Student: The target is a bacterial DUF4145 domain-containing protein: MTRARLTSTLVQPRATNVAGLPPDVQALYDEARRCIQYTSYTSAVLTLRKLLMHVAVEQGAEPNKSFATYVGHLDENHWIPPNGREWVDKLRSYGNEATHEIKVMSEEEAVQLLDFAEMLLKFVYEFPSKLS

The starting design is a 73-residue minibinder: NKNDFAELMQKIWKLIKEAVEKGEDIEVFKEELDKLFEEYNIDEEIRKELIKETIKVFKKTLKEKKKKKEEEE

Predicted starting complex, target first:
């Protein structure tokens, strides 16, 4: 396997562009997409955790709170779909395992979390901006 | 405005929860979504995109509910 084979095949970004993102959110979303694109799945999960916390603060949560508080804020304001607590609990679990004990995240786990983030960002930012 | 969309979001999530619980057919669910978005005067172009993304949430919610039920048995 050579680098020439990789450069001759277009590497498609995972997930889609999302309109209406604040600059900080856009940067984190793009970073998470690149992490998955280049198989850095643990980094993608940590970036997605930071992304979710940024979104909560942008939506009115007080800064310097626990991750669980940010999850609660998003849930109470109906930004999280019916099974969304399971998704954000997954994000919390992956982050804790990556920071305290080494755990290699699978592609499937990282892609599922990125897909959740894409969906969340569309409902929090894209659709409201288009409807205003 | 933002309050109107928050209200719509609550109704979307409620509709998904009810449809998943009933095992509702996806085409029936789409019709319910279209009716809801019509009540909120959602522009037709944006409505198509909203339905598309809402269907993704519906399918993921349904898949996760089925997986949990199988694991409990």
């Amino acid at each position: 396997m050579t680098r020439a084979r990789l450069t001759s095949t277009l590497v498609q970004p995972r997930a889609t562009n999302v309109a209406g993102l604040p600059p900080d959110v856009q940067a984190l979303y793009d970073e998470a997409r690149r992490c998955i694109q280049y198989t850095s799945y643990t980094s993608a999960v940590l970036t997605l955790r930071k992304l979710l916390m940024h979104v909560a603060v942008e939506q009115g949560a007080e800064p310097n709170k626990s991750f669980a508080t940010y999850v609660g804020h998003l849930d109470e304001n109906h930004w999280i779909p019916p099974n969304g607590r399971e998704w954000v609990d997954k994000l919390r679990s992956y982050g804790n395992e990556a920071t305290h004990e080494i755990k290699v995240m699978s592609e499937e786990e990282a892609v599922q979390l990125l897909d959740f983030a894409e969906m969340l960002l569309k409902f929090v930012y894209e659709f409201p901006s288009k409807l205003s | 405005n933002k309050n109107d969309f928050a209200e719509l979001m609550q109704k979307i999530w409620k509709l998904i929860k009810e449809a998943v619980e009933k095992g509702e057919d996806i085409e029936v669910f789409k019709e319910e979504l279209d009716k809801l978005f019509e009540e909120y005067n959602i522009d037709e172009e944006i409505r198509k995109e909203l339905i598309k993304e809402t269907i993704k949430v519906f399918k993921k919610t349904l898949k996760e509910k089925k997986k949990k039920k199988e694991e409990e048995e």

Where does it sit?

Tutor: Its first and third helices cover the target's loop from His78 to Asn83 and a hydrophobic helical patch including Met119, Phe123, Phe127 and Leu131. Residues numbered above 73 are always the target's. All structures and outcomes here are model predictions, untested by experiment.

Student: Binder Glu53 touches Phe123 and Phe127 and forms a salt bridge with Lys122. True or false: mutating glutamate 53 to valine weakens binding.

Tutor: False; predicted binding is just as good. Valine keeps both phenylalanine contacts, and binder Glu49 takes over the bridge, perhaps compensating. The starting design remains the incumbent, our best so far and the basis for each mutant until something beats it.

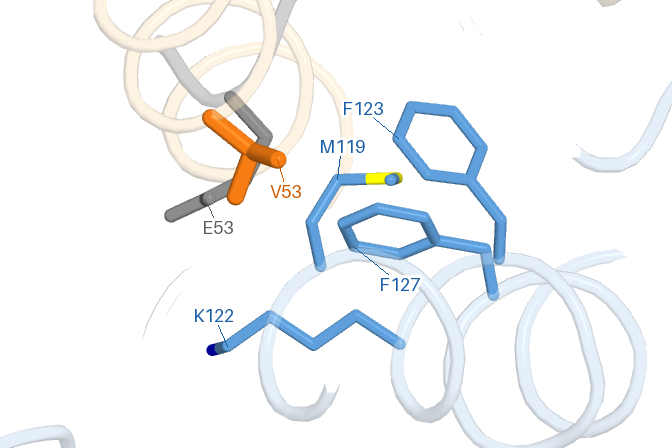
Glutamate 53 to valine, with the old side chain gray, the new one orange, and target Met119, Lys122, Phe123 and Phe127 blue. Throughout, dashed lines are the polar contacts of just the one model drawn; the description keeps to bonds found in a majority of the models.

Student: Binder Glu49 touches Phe127 and pairs with Lys130, but lies near the like-charged Glu126. What's the likely effect of glutamate 49 to glutamine?

Tutor: Likely no real change, so the incumbent stays. Glutamine still touches Phe127 and hydrogen-bonds to Lys130. Losing repulsion may balance losing the salt bridge.

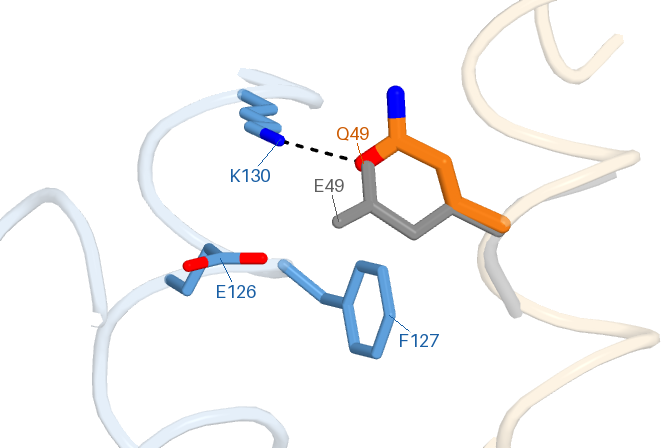
Glutamate 49 to glutamine, beside target Glu126, Phe127 and Lys130.

Student: Binder Leu50 rests against Phe127, and Lys68 pairs with Glu86. So if I introduce leucine 50 to lysine and lysine 68 to glutamate, does binding go down?

Tutor: Yes, predicted binding drops sharply, and no reliable bound arrangement emerges. Burying a charge by Phe127 or repelling Glu86 could each be responsible.

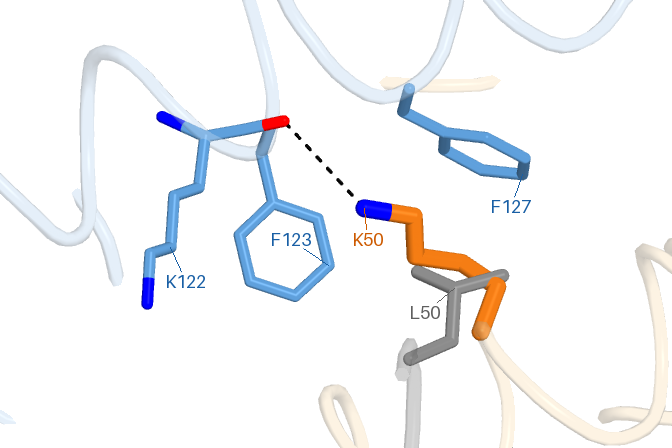
Leucine 50 to lysine, with target Lys122, Phe123 and Phe127.

Student: Binder Ala6 makes no lasting contact, while Val57 touches Met119. True or false: alanine 6 to glutamine with valine 57 to isoleucine binds less well than the incumbent.

Tutor: False; it is predicted to bind better and becomes the incumbent. Gln6 hydrogen-bonds to the Asn77 backbone and lies against Trp79, while the larger Ile57 reaches Pro81 and Phe123 as well as Met119. Either mutation or both may supply the gain.

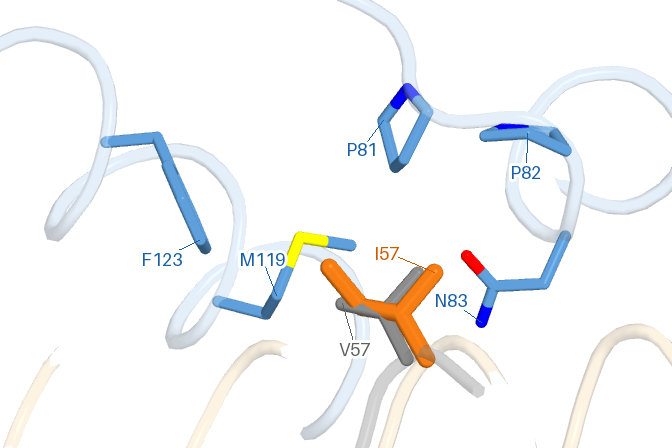
Valine 57 to isoleucine, near target Pro81, Met119 and Phe123.

Student: Binder Phe5 nestles among Trp79, Phe123, Phe127, Pro128 and Leu131, and Lys17 touches Pro82. What should I expect from phenylalanine 5 to leucine with lysine 17 to glutamine?

Tutor: A large predicted loss. Gln17 keeps Pro82, but Leu5 retains only Trp79 and Pro128. Leucine probably underfills the pocket, and a new salt bridge from binder Lys60 to Asp115 doesn't rescue the mutant.

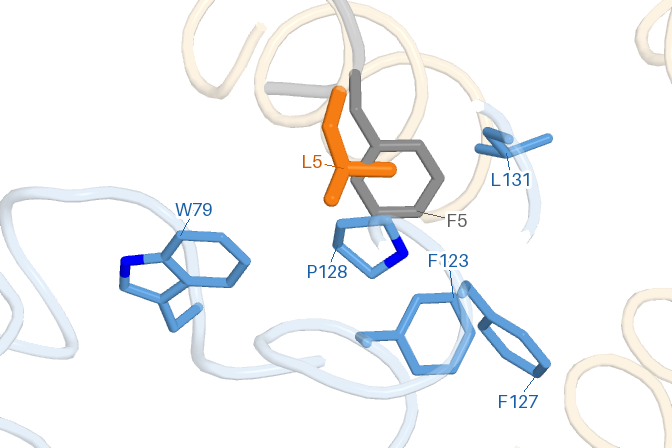
Phenylalanine 5 to leucine, among target Trp79, Phe123, Phe127, Pro128 and Leu131.

Student: Binder Gln10 touches and hydrogen-bonds to His78. If I change glutamine 10 to lysine, does binding fall?

Tutor: No, it holds steady in the prediction, and the incumbent stays. Lysine touches His78 without the hydrogen bond, suggesting that bond matters little.

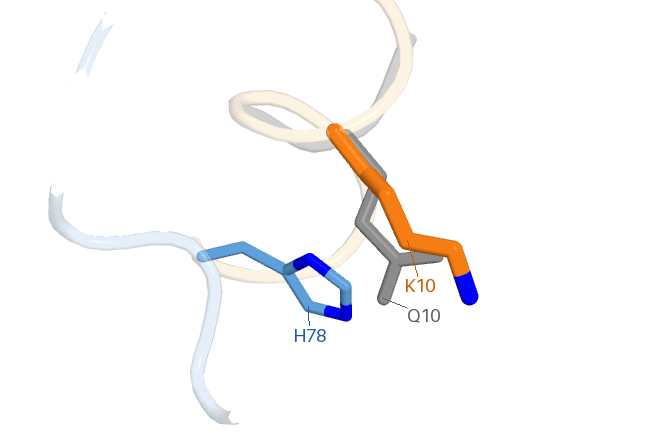
Glutamine 10 to lysine, beside target His78.

Student: Take binder Phe5 in its pocket again, and Glu49 by Phe127 and Lys130. True or false: phenylalanine 5 to valine with glutamate 49 to glutamine weakens binding.

Tutor: True, predicted binding is far weaker. Val5 reaches only Pro128 and Leu131, Gln49 bonds to Lys130 but leaves Phe127, and binder Gln6 loses its hydrogen bond. Since Gln49 alone is neutral in the starting design, the missing ring is the likelier cause.

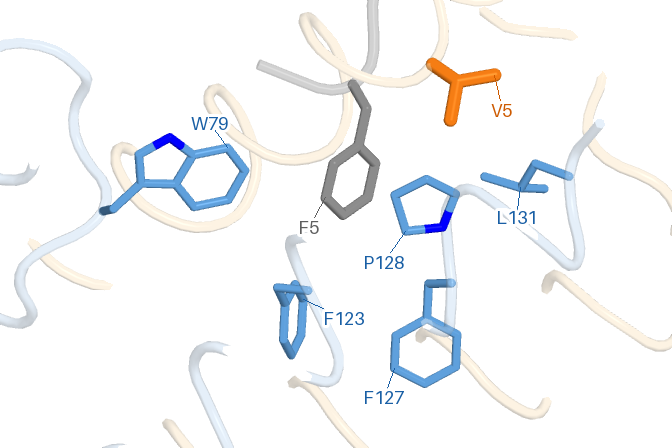
Phenylalanine 5 to valine, among target Trp79, Phe123, Phe127, Pro128 and Leu131.

Student: The incumbent's Leu50 touches Phe123 and Phe127. What's the likely effect of leucine 50 to tyrosine?

Tutor: A loss in predicted binding. Tyrosine adds contacts with Lys122 and Glu126, hydrogen-bonding to the latter and to the Phe127 backbone. But contacts shift elsewhere: binder Gln6 loses its Asn77 bond and Lys17 leaves Pro82. The bulky ring may nudge the binder off the target's loop.

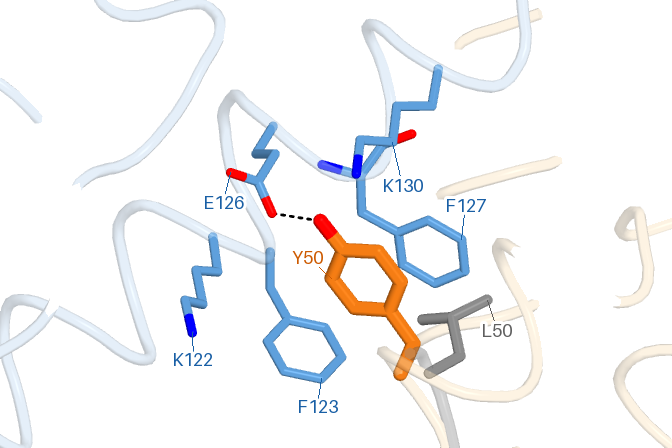
Leucine 50 to tyrosine, near target Lys122, Phe123, Glu126 and Phe127.

Student: With binder Gln10 on His78 and Leu50 on those phenylalanines, does binding go down if I introduce glutamine 10 to leucine and leucine 50 to phenylalanine?

Tutor: Yes, it is predicted to drop. Both keep their neighbors, and only the seemingly dispensable His78 hydrogen bond goes, so the contacts explain little. Position 50 may accommodate rings poorly.

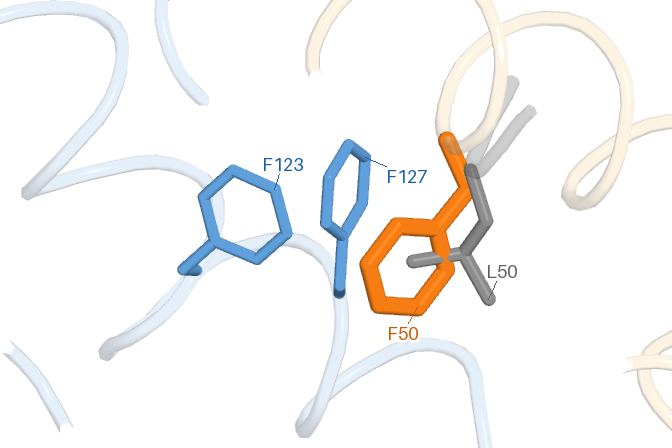
Leucine 50 to phenylalanine, beside target Phe123 and Phe127.

Student: Binder Glu49 touches Phe127 and Lys130 near Glu126, and Glu64 sits near another acid, Glu86. True or false: glutamate 49 to glycine with glutamate 64 to threonine weakens binding.

Tutor: True, the modelled mutant binds less well. Gly49 only grazes Phe127, Thr64 hardly reaches Glu86, and binder Gln6 loses its hydrogen bond. The lost Lys130 bridge and glycine's tendency to loosen helices may outweigh any relief from repulsion.

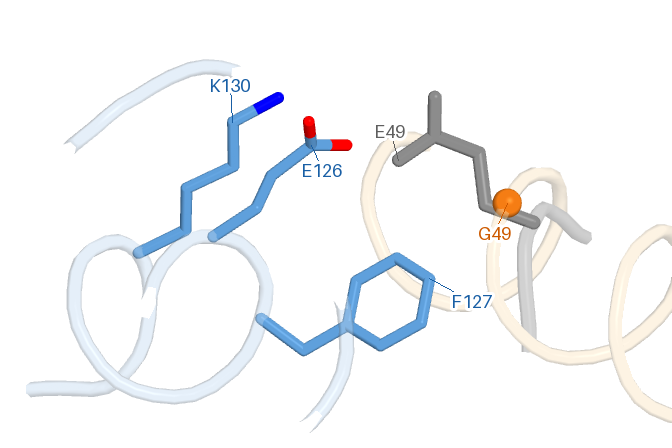
Glutamate 49 to glycine, near target Glu126, Phe127 and Lys130.

Student: Binder Trp13 hydrogen-bonds to the His78 backbone and touches His78, Ile80, Pro81, Pro82 and Phe123, while Glu53 pairs with Lys122. What's the likely effect of tryptophan 13 to alanine with glutamate 53 to arginine?

Tutor: A large predicted loss, with no convincing placement of the binder. Alanine probably removes an anchor, and arginine may repel Lys122, but their effects can't be separated.

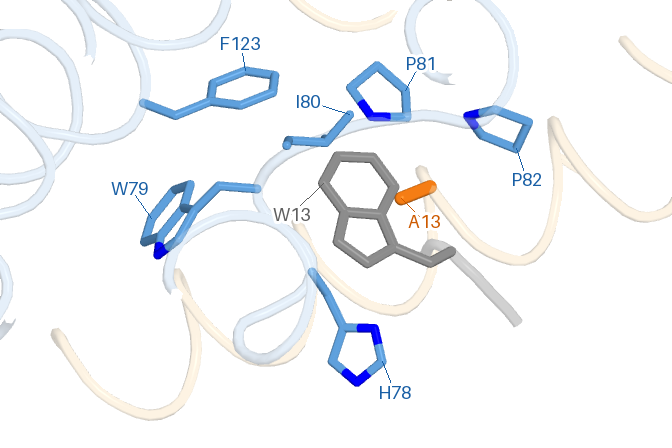
Tryptophan 13 to alanine, with target His78, Ile80, Pro81, Pro82 and Phe123.

Student: Binder Asn1 has no stable target contact, and Phe5 occupies its aromatic pocket. So if I introduce asparagine 1 to serine and phenylalanine 5 to tyrosine, does binding go down?

Tutor: No, predicted binding goes up, making this the incumbent. Tyr5 keeps the pocket contacts and adds a hydrogen bond to the Phe123 backbone. Ser1 stays uninvolved, so the tyrosine hydroxyl is a plausible cause, though no mutant isolates it.

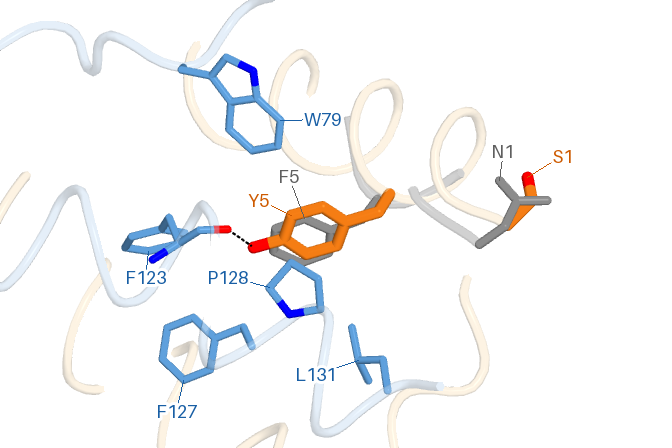
Phenylalanine 5 to tyrosine and asparagine 1 to serine, with target Trp79, Phe123, Phe127, Pro128 and Leu131.

Student: Binder Met9 lies against Trp79 and Phe123, and Glu53 still pairs with Lys122. True or false: methionine 9 to leucine with glutamate 53 to valine weakens binding.

Tutor: False; it is expected to bind just as well, so the incumbent stays. Leu9 keeps methionine's partners. Val53 again cedes Lys122 to binder Glu49, while binder Leu50 loses Phe123. These shifts may roughly cancel.

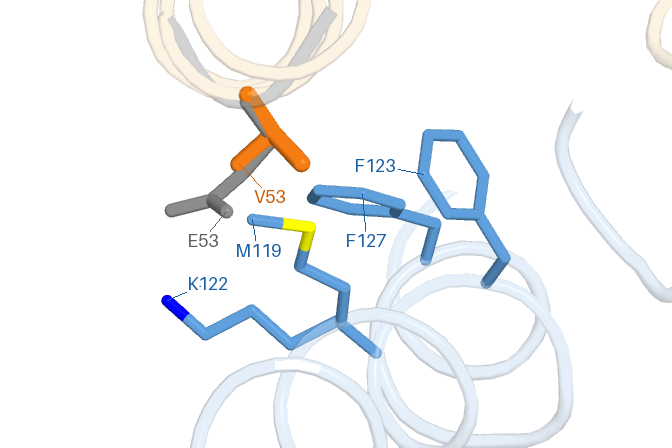
Glutamate 53 to valine, near target Met119, Lys122, Phe123 and Phe127.

Student: Binder Lys2 only brushes target Gln59, and binder Thr54 scarcely meets Phe123. What should I expect from lysine 2 to threonine with threonine 54 to methionine?

Tutor: A large predicted loss. Thr2 makes no lasting contact, and Met54 settles against Phe123 as binder Leu50 leaves it. Crowding is possible, but the contacts don't explain so large a drop.

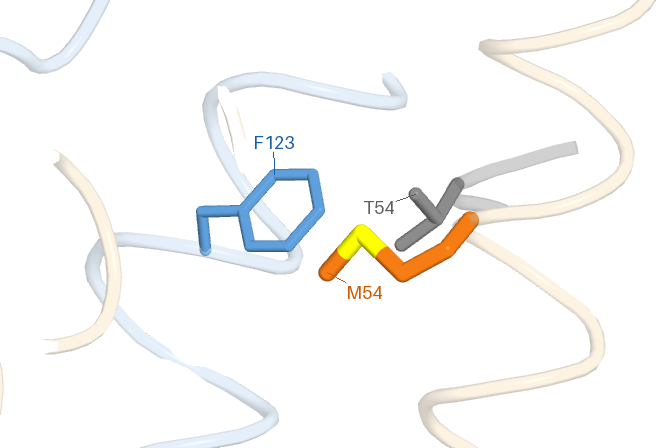
Threonine 54 to methionine, beside target Phe123.

Student: Binder Tyr5 fills the pocket, and Lys60 touches Asn83. If I introduce tyrosine 5 to histidine and lysine 60 to arginine, does binding fall?

Tutor: Yes, steeply in the prediction. His5 keeps the backbone hydrogen bond but loses its packing against Phe123, Phe127 and Leu131, while Arg60 moves to Trp87. The bond probably can't replace a large hydrophobic ring, though arginine may contribute too.

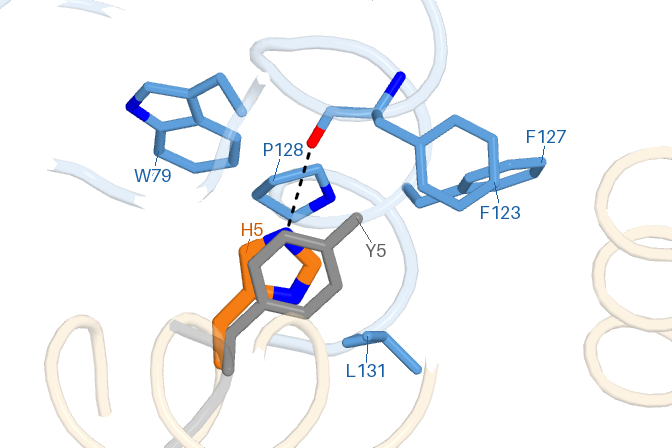
Tyrosine 5 to histidine, among target Trp79, Phe123, Phe127, Pro128 and Leu131.

Student: The incumbent still has Met9 against Trp79 and Phe123. True or false: methionine 9 to leucine alone weakens binding.

Tutor: False; predicted binding improves, and this mutant becomes the incumbent. Its partners are unchanged, so contacts don't explain the gain; perhaps the less flexible leucine fits more snugly. Val53 may mask this benefit when the two are combined.

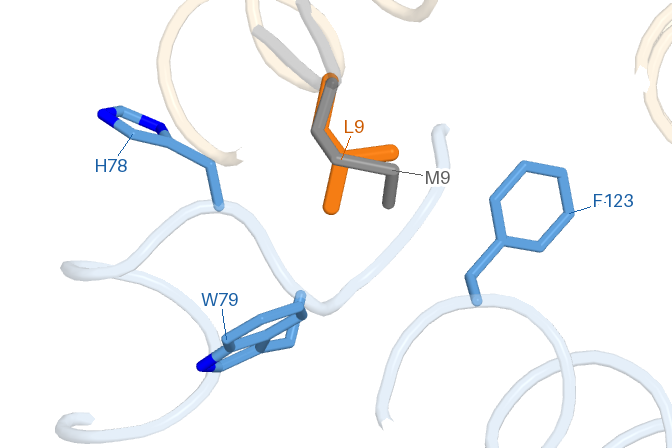
Methionine 9 to leucine, near target His78, Trp79 and Phe123.

Student: Binder Gln10 touches His78, and Glu49 touches Phe127 near Glu126. What's the likely effect of glutamine 10 to lysine with glutamate 49 to aspartate?

Tutor: No real change is predicted, so neither is kept. Both retain their packing, and aspartate avoids Glu126, suggesting that repulsion costs little.

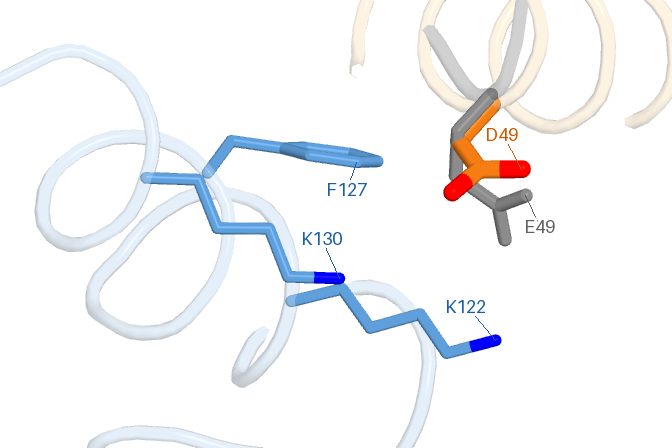
Glutamate 49 to aspartate, near target Lys122, Phe127 and Lys130.

Student: Which design is best overall?

Tutor: The incumbent carrying Ser1, Tyr5, Gln6, Leu9 and Ile57. It has a confidently modelled interface and is predicted to bind far better than the start: SKNDYQELLQKIWKLIKEAVEKGEDIEVFKEELDKLFEEYNIDEEIRKELIKETIKIFKKTLKEKKKKKEEEE

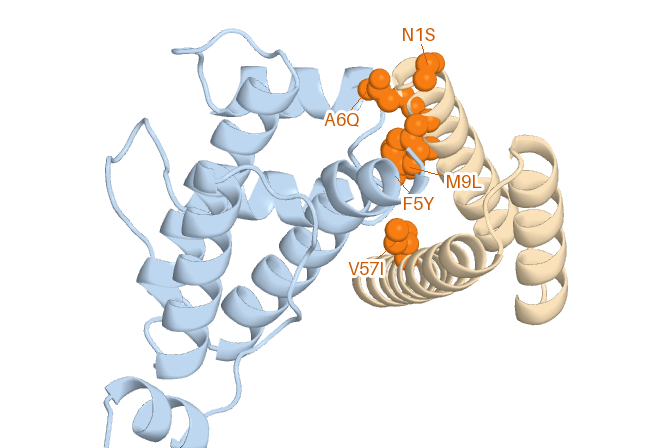
The final complex, with the target pale blue, the binder pale orange, and side chains that differ from the start as orange spheres.

Student: So what does this target want from a binder?

Tutor: The predictions favor close hydrophobic packing around the target's Trp79, Phe123 and Phe127, supported by hydrogen bonds to its backbone. On the binder's first helix, that means a large aromatic ring at position 5, preferably tyrosine, leucine at 9, and probably tryptophan at 13 against the target's loop. Glutamine at 6 and isoleucine at 57 are favored as a pair, and leucine suits 50.

Binder positions 10, 49 and 53 tolerate some substitution. The predictions argue against smaller side chains at 5 and rings at 50, even when a ring adds contacts. From paired mutations only, they also caution against lysine at 50, glycine at 49, alanine at 13, arginine at 53 and methionine at 54.